A binder for this site has to serve two kinds of chemistry at once. On the target, a winged helix-turn-helix domain-containing protein from Actinomycetes, greasy side chains lie among long, flexible, positively charged ones. The first kind favors being covered, while the second is costly to bury without a polar partner.

The target sequence is: MEPEELTGAALLAACSALANPHRLRILGALADGRQYVSLLARQLGMSRPLLHMHLQKLQAAGLVTGSLELSEDGKAVKYFDAVPFALEITPQIVKSALPTLPDTATTAADPEKEASLCPPPTPECCSSSVSSS

The starting nanobody is: QVQLVESGGGLVQAGGSLRLSCAASGSISGIIIEGWYRQAPGKQRELVAAIDSTGNTLYADSVKGRFTISRDNAKNTVYLQMNSLKPGDTAVYYCNLERDSGGDYEDYWGQGTQVTVSS

Backbone model:
């Protein structure tokens, strides 16, 4: 069965989510199975707010999933599991993903405030504020 | 601190609908799980529905397909839409909010709202 092509948006999201040591450690801890948030924080020596921030970024990129379960004491509890992803990144795969890349970090509503001298691939004409991770 | 106020309970005939609301006020950052629990006379409190900050949900088997939990982040309010109500749904319904505040796990409960389903 042929693997499905990776979109440019998905490629960029996955790379951005993986580019952080905390998030790599979280994924490593989840490799052995799902974990409750409190246990994961304790195992990693990470504060819960920091862990939640990183888990949100990983989940937004599709690299982890969260679920709710009923505990023995009758309360809802949350755990995370790693998605069994496998990323293959080569120049050929990147080339195939280019048509679906999101626009570069520009305010797309603001291209005419600079002179119309920029070709589309030149960032200095298309640069603008963008949300960062 | 967080205060939770439930509303929307009342008397309804079997087959009817109600929507419960739980408005949260105070320091509400760091929410992990919000949910609805119910307690009928002489019974233990049981989970009805829960939702997390990313929209994952959990429902008791007895309410699946009939109840829907949702959250309005702008209003800091969690809703429980209860359809096809049965007399067995009669209980006091409590909302619950769990959050992590600076490394401290905090668990908050509302005072409850009565739901009575008559045959």
């Amino acid at each position: 069965m042929e693997p499905e092509e990776l979109t440019g948006a998905a490629l960029l999201a996955a790379c951005s989510a993986l580019a952080n040591p905390h998030r790599l450690r979280i994924l490593g801890a989840l490799a052995d199975g799902r974990q409750y948030v409190s246990l994961l924080a304790r195992q990693l020596g990470m504060s819960r707010p920091l862990l939640h921030m990183h888990l949100q970024k990983l989940q937004a990129a599709g690299l982890v999933t969260g679920s709710l379960e009923l505990s023995e004491d009758g309360k809802a509890v949350k755990y995370f599991d790693a998605v069994p992803f496998a990323l293959e990144i080569t120049p050929q795969i990147v080339k195939s993903a280019l048509p679906t890349l999101p626009d570069t970090a520009t305010t797309a509503a603001d291209p005419e405030k600079e002179a119309s001298l920029c070709p589309p691939p030149t960032p200095e004409c298309c640069s603008s504020s963008v949300s960062s991770s | 601190q967080v205060q939770l106020v439930e509303s929307g309970g009342g008397l309804v005939q079997a087959g009817g609908s109600l929507r419960l609301s739980c408005a949260a006020s105070g320091s509400i950052s760091g929410i992990i799980i919000e949910g609805w629990y119910r307690q009928a006379p002489g019974k233990q409190r049981e989970l009805v529905a829960a939702i997390d900050s990313t929209g994952n949900t959990l429902y008791a088997d007895s309410v699946k397909g009939r109840f829907t939990i949702s959250r309005d982040n702008a209003k800091n309010t969690v809703y429980l839409q209860m359809n096809s109500l049965k007399p067995g749904d009669t209980a006091v319904y409590y909302c619950n909010l769990e959050r992590d505040s600076g490394g401290d796990y905090e668990d908050y409960w509302g005072q409850g709202t009565q739901v009575t389903v008559s045959s």

Structures and outcomes here all come from computer prediction, with nothing measured. Numbering runs sequentially along each chain, without an antibody scheme. Each trial makes replacements in the template, the best nanobody so far.

## Trial 1: I51T and T54D

In CDR2, Ile51 grazes target Leu68, and Thr54 grazes target Gln59 and Lys78. Do I51T and T54D improve binding? Yes, predicted binding rises, and this becomes the template. Thr51 remains peripheral, while Asp54 forms a salt bridge with target Lys78. That charge pair is the likelier cause, though neither replacement is tested alone.

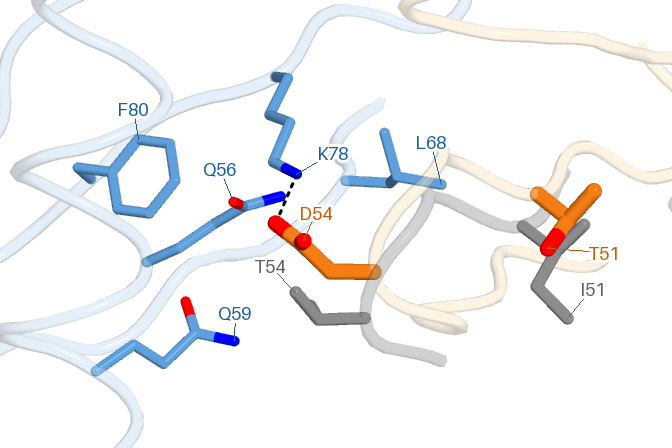
T54D and I51T near target Leu68 and Lys78, with old side chains gray, new ones orange and target residues blue. Each close-up shows one of several predicted models, with close polar atoms joined by dashes; the text goes by what most predictions agree on, which may be fewer bonds.

## Trial 2: D52E and D107S

Asp52 in CDR2 lies against target Leu68 and pairs with target Lys78; Asp107 in CDR3 pairs with target Lys75. Will D52E with D107S loosen the grip? Yes, predicted binding falls sharply. No reliable docked arrangement emerges. Glutamate may be too long and serine lacks the charge, but their effects can't be separated.

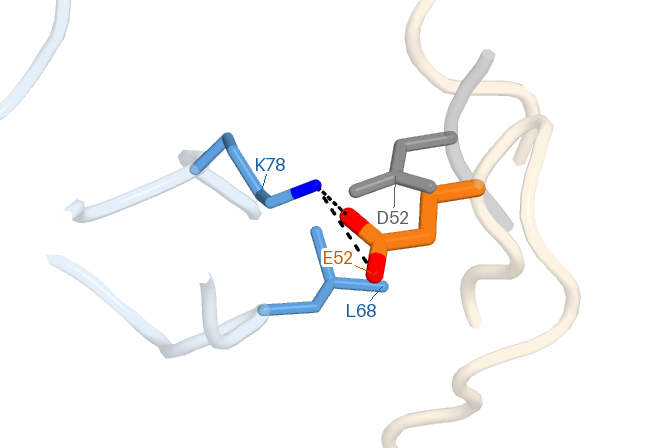
D52E beside target Leu68 and Lys78.

## Trial 3: I31L and E98F

Ile31 in CDR1 has no steady contact, and Glu98 in CDR3 only brushes target Ala76. Which way do I31L and E98F move binding? Upward, in the prediction, so both join the template. Leu31 rests against target His52 and Lys78, while Phe98 finds no lasting partner. Leucine branches farther from the backbone, which may improve its reach, though Phe98 could help indirectly.

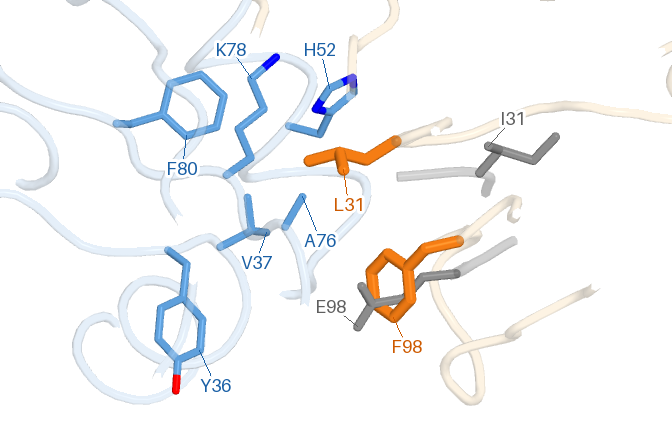
I31L and E98F with target residues including His52, Ala76 and Lys78.

## Trial 4: D52N and D107S

D52N and D107S neutralize the aspartates paired with target Lys78 and Lys75. Is this variant worth prioritizing? No, expected binding drops steeply. The complex has no dependable geometry. Asparagine keeps roughly aspartate's shape, which points to charge, at either position or both.

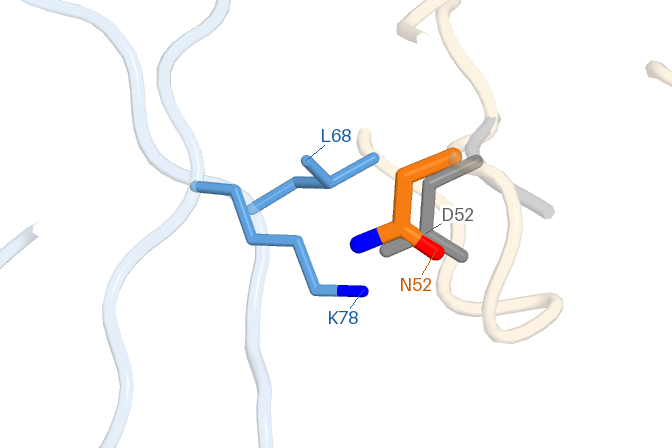
D52N, laid onto the template's pose, near target Leu68 and Lys78.

## Trial 5: T51S and D52Q

Thr51 skims target Leu68, while Asp52 holds target Lys78. Does T51S with D52Q match, exceed or fall short of the template? It falls far short in modelled binding. The nanobody can't be placed with confidence. Losing Asp52's charge seems more consequential than losing Thr51's methyl group.

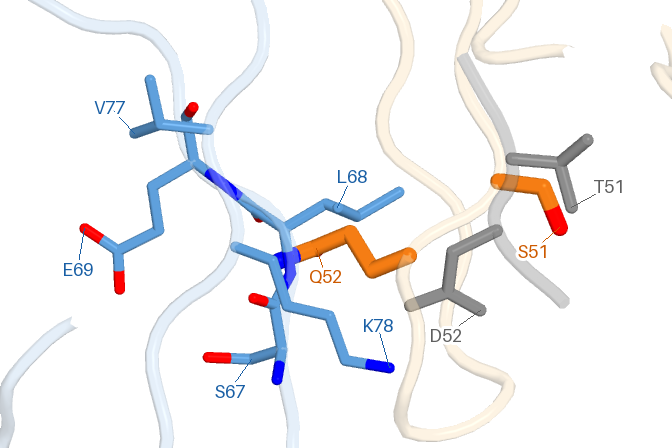
D52Q and T51S, laid onto the template's pose, near target Leu68 and Lys78.

## Trial 6: D104G and Y105F

In CDR3, Asp104 brushes target Arg48 and Tyr105 leans on it. Do D104G and Y105F strengthen binding? No, predicted binding is about the same, and the template stays. Phe105 touches target Ser38 as well as Arg48, but binder Gly103 loses its backbone hydrogen bond to that arginine. Gains and losses may cancel.

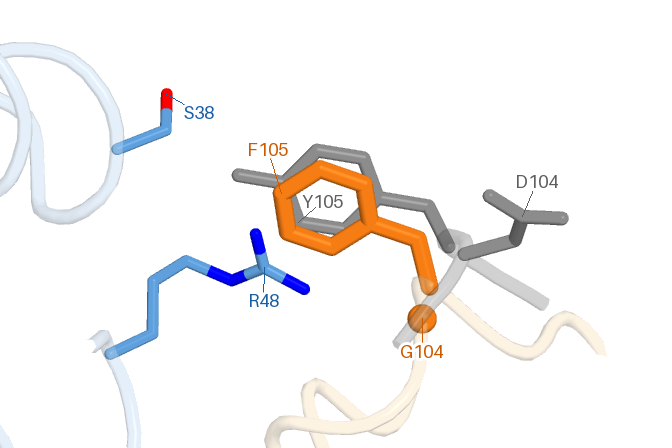
Y105F and D104G beside target Ser38 and Arg48.

## Trial 7: D52M and Y105I

D52M replaces a charged partner of target Lys78, and Y105I the ring against target Arg48. Is the target held less tightly? Yes, far less, by prediction. No convincing complex forms. Methionine might suit target Leu68, but it offers the lysine no charge; Ile105 may add to the loss.

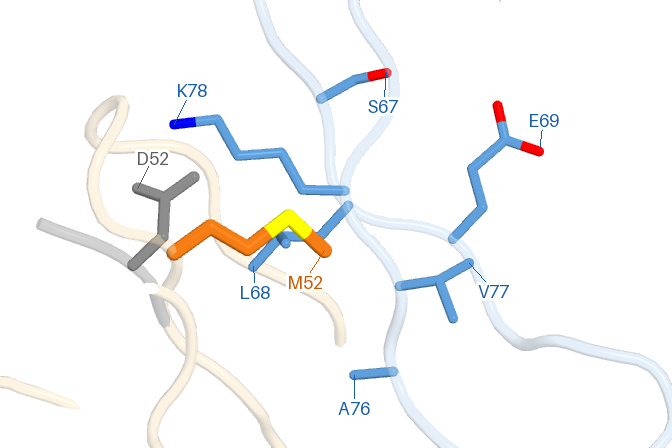
D52M, laid onto the template's pose, near target Leu68, Val77 and Lys78.

## Trial 8: D52Q

Asp52 contacts target Leu68 and Lys78. Where does D52Q alone take binding? Steeply down, as computed. The docking becomes unreliable with nothing else changed, so this replacement is enough to explain trial 5. Glutamine is both longer and neutral, suggesting a need for a short acid here.

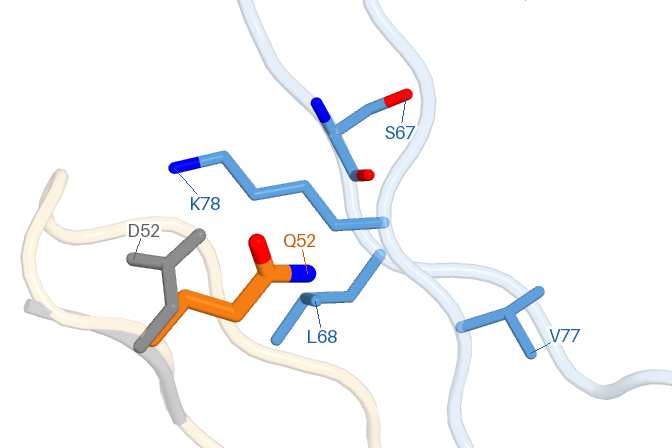
D52Q, laid onto the template's pose, near target Leu68 and Lys78.

## Trial 9: G103A

The backbone of Gly103 in CDR3 hydrogen-bonds to target Arg48. Does G103A deserve priority? Not particularly: expected binding hardly changes, so Gly103 stays. Ala103 only grazes the arginine, which suggests that this hydrogen bond contributes little.

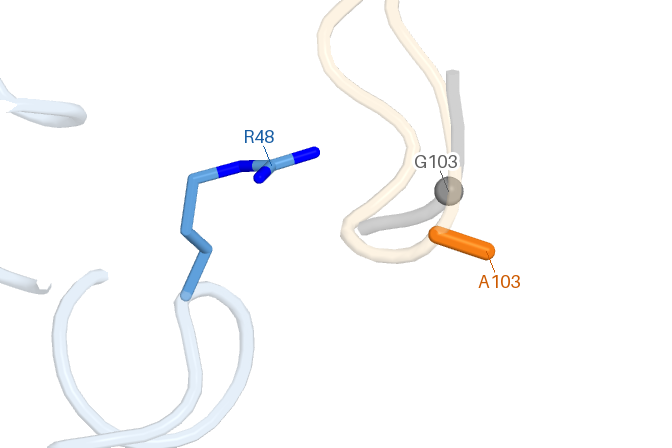
G103A beside target Arg48.

## Trial 10: T51V

Thr51 makes only glancing contact with target Leu68. How does T51V compare with the template? It roughly matches it in predicted binding and is not adopted. Val51 is just as peripheral, although binder Asp54 and Asn56 pick up packing against target Gln59 and Ser67, respectively. The threonine hydroxyl appears dispensable.

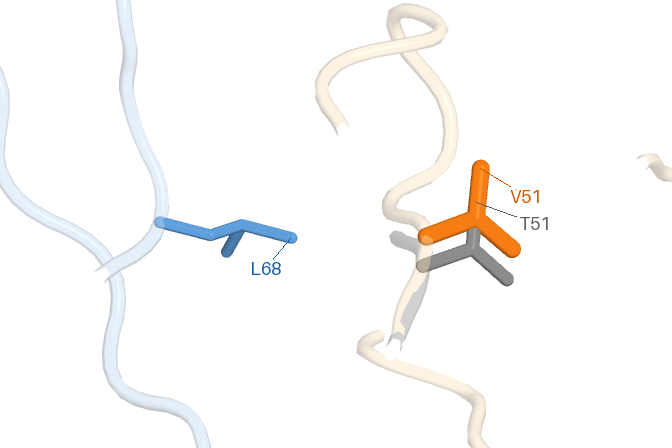
T51V near target Leu68.

## Trial 11: I33F and D52W

Ile33 in CDR1 nestles against target Leu68, Ala76, Val77 and Lys78, sharing the leucine and lysine with binder Asp52. Do I33F and D52W help? No, modelled binding is much worse. No trustworthy pose is found. Two large rings may crowd this patch, and the Asp52 charge is gone too.

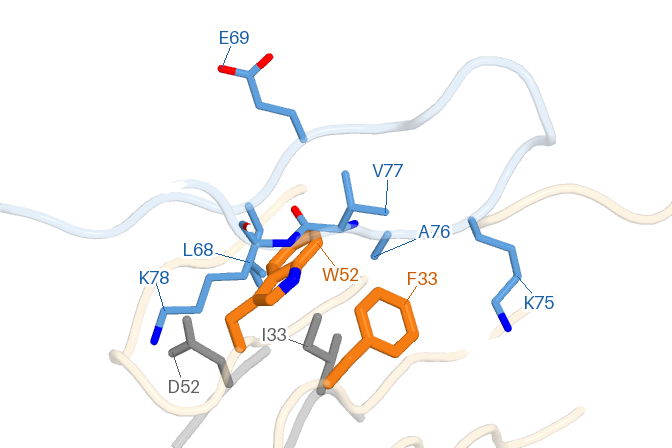
I33F and D52W, laid onto the template's pose, near target Leu68, Ala76, Val77 and Lys78.

## Trial 12: T51I and D100E

Thr51 sits at the edge of target Leu68, and Asp100 in CDR3 forms a salt bridge with target Arg48. Do T51I and D100E weaken binding? Yes, it is predicted to weaken. Glu100 still touches the arginine, but the salt bridge goes, as does binder Gly103's hydrogen bond. The extra methylene may misplace the charge, though restoring Ile51 could also cost something.

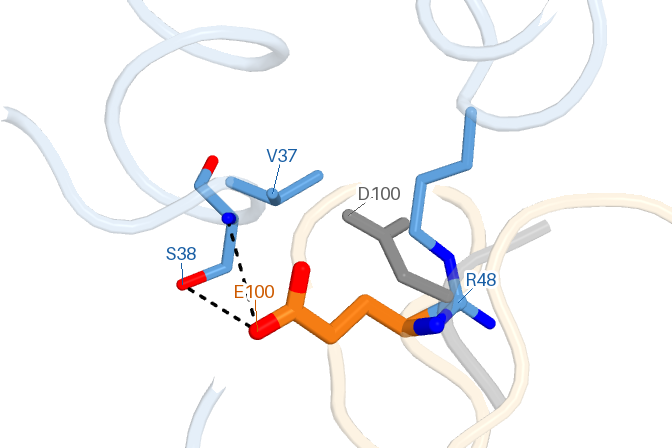
D100E near target Val37, Ser38 and Arg48, with the template laid onto the new pose.

## Trial 13: D52V and N56V

Asp52 pairs with target Lys78, while Asn56 in CDR2 hydrogen-bonds to the backbone of target Gly66 and touches target Leu68. Which way does binding go with D52V and N56V? Far downward, in the prediction. The pose is uncertain. Valine side chains can make neither polar link, though losing Asp52 may be sufficient.

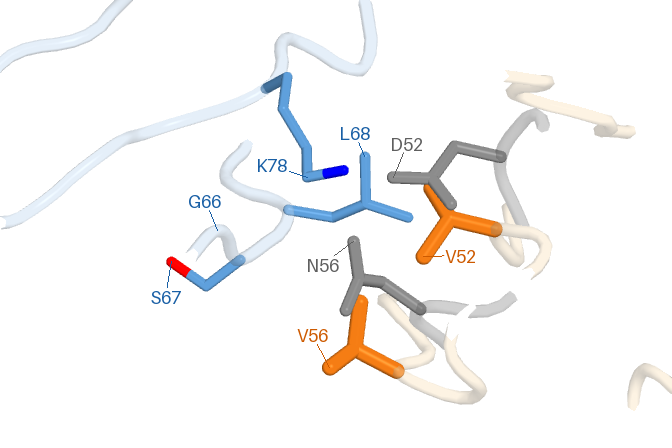
N56V and D52V near target Gly66, Ser67, Leu68 and Lys78.

## Trial 14: I33F and G102A

Ile33 covers target Leu68 and Ala76 through Lys78, and Gly102's backbone hydrogen-bonds to target Arg48. Should I33F with G102A be a priority? No, expected binding falls. Phe33 keeps only target Leu68 and Ala76, Ala102 has no steady contact, and binder Asp107 loses its salt bridge. The ring may shift the nanobody, or alanine may reshape CDR3.

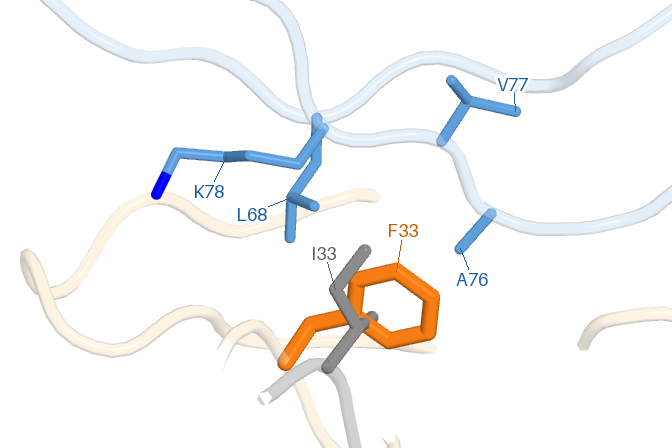
I33F against target Leu68, Ala76, Val77 and Lys78.

## Trial 15: D52E and N56T

Asp52 engages target Lys78, and Asn56 the backbone of target Gly66. Does D52E with N56T keep pace with the template? It falls far behind in computed binding. Again the placement is unreliable. Both Glu52 variants fare badly despite keeping the charge, hinting that length matters, although each carries a second replacement.

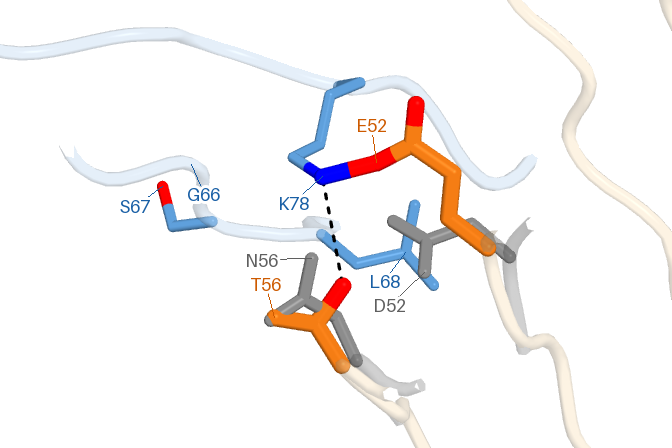
N56T and D52E near target Gly66, Ser67, Leu68 and Lys78.

## Trial 16: S53E

Ser53 in CDR2 has no steady contact with the target. Does S53E improve binding? Yes, predicted binding rises, making this the template. Glu53 hydrogen-bonds to target His52 and forms a salt bridge with target Lys78, while binder Leu31 gains contact with target Val37. Glutamate probably supplies both the reach and the charge that serine lacks.

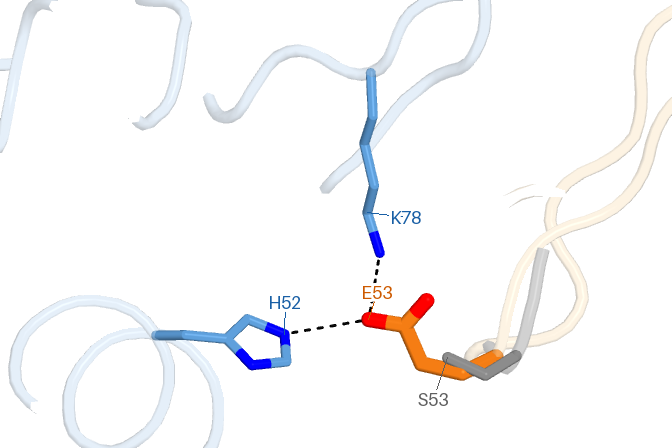
S53E beside target His52 and Lys78.

## Trial 17: D54F

Asp54 hydrogen-bonds to target Gln59 and pairs with target Lys78. Does D54F loosen the hold? Yes, modelled binding declines. Phe54 spreads over target His52, Leu55, Gln56, Gln59 and Phe80, but both polar links vanish, as does binder Tyr37's hydrogen bond to the target's Ala76 backbone. Broader packing apparently fails to repay those losses.

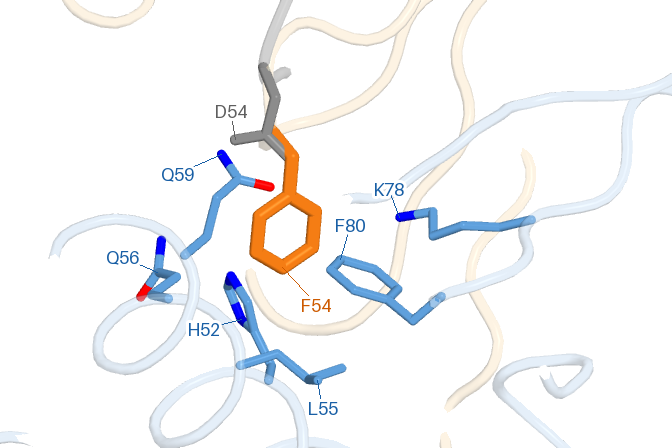
D54F among target His52, Leu55, Gln56, Gln59, Lys78 and Phe80.

## What this target wants

The best design comes from trial 16 and carries I31L, I51T, S53E, T54D and E98F. Its predicted binding is far better than the start's, with moderate confidence in the interface.

Its sequence is: QVQLVESGGGLVQAGGSLRLSCAASGSISGLIIEGWYRQAPGKQRELVAATDEDGNTLYADSVKGRFTISRDNAKNTVYLQMNSLKPGDTAVYYCNLFRDSGGDYEDYWGQGTQVTVSS

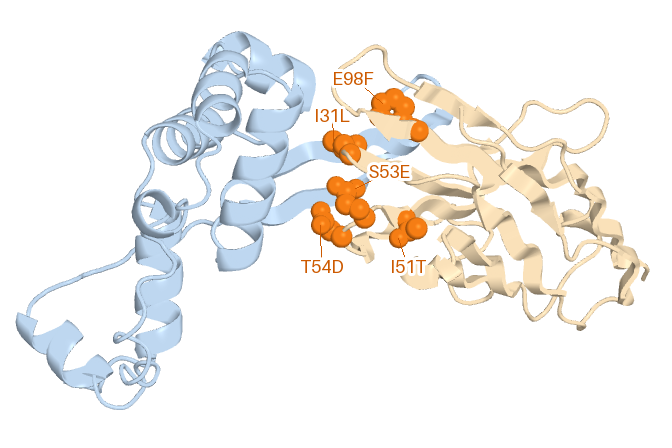
The final complex, with the target pale blue, the binder pale orange and side chains that differ from the start as orange spheres.

The predictions favor an acidic CDR2 around target Lys78: Asp52 above all, supported by Glu53 and Asp54. Beside it, they favor aliphatic binder side chains, with Leu31 against target Val37 and His52, and Ile33 over target Leu68, Ala76 and Val77. In CDR3, Asp100 pairs with target Arg48 and Asp107 with target Lys75, though neither is tested alone. Framework Tyr37, Leu47 and Trp109, along with CDR2's Asn56 and Leu58, line the target's strands.

Binder positions 51 and 103 to 105 tolerate the modest replacements T51V, G103A, and D104G with Y105F. The predictions argue against replacing Asp52 or trading Asp54 for a ring and, less firmly, against enlarging Ile33 or lengthening Asp100.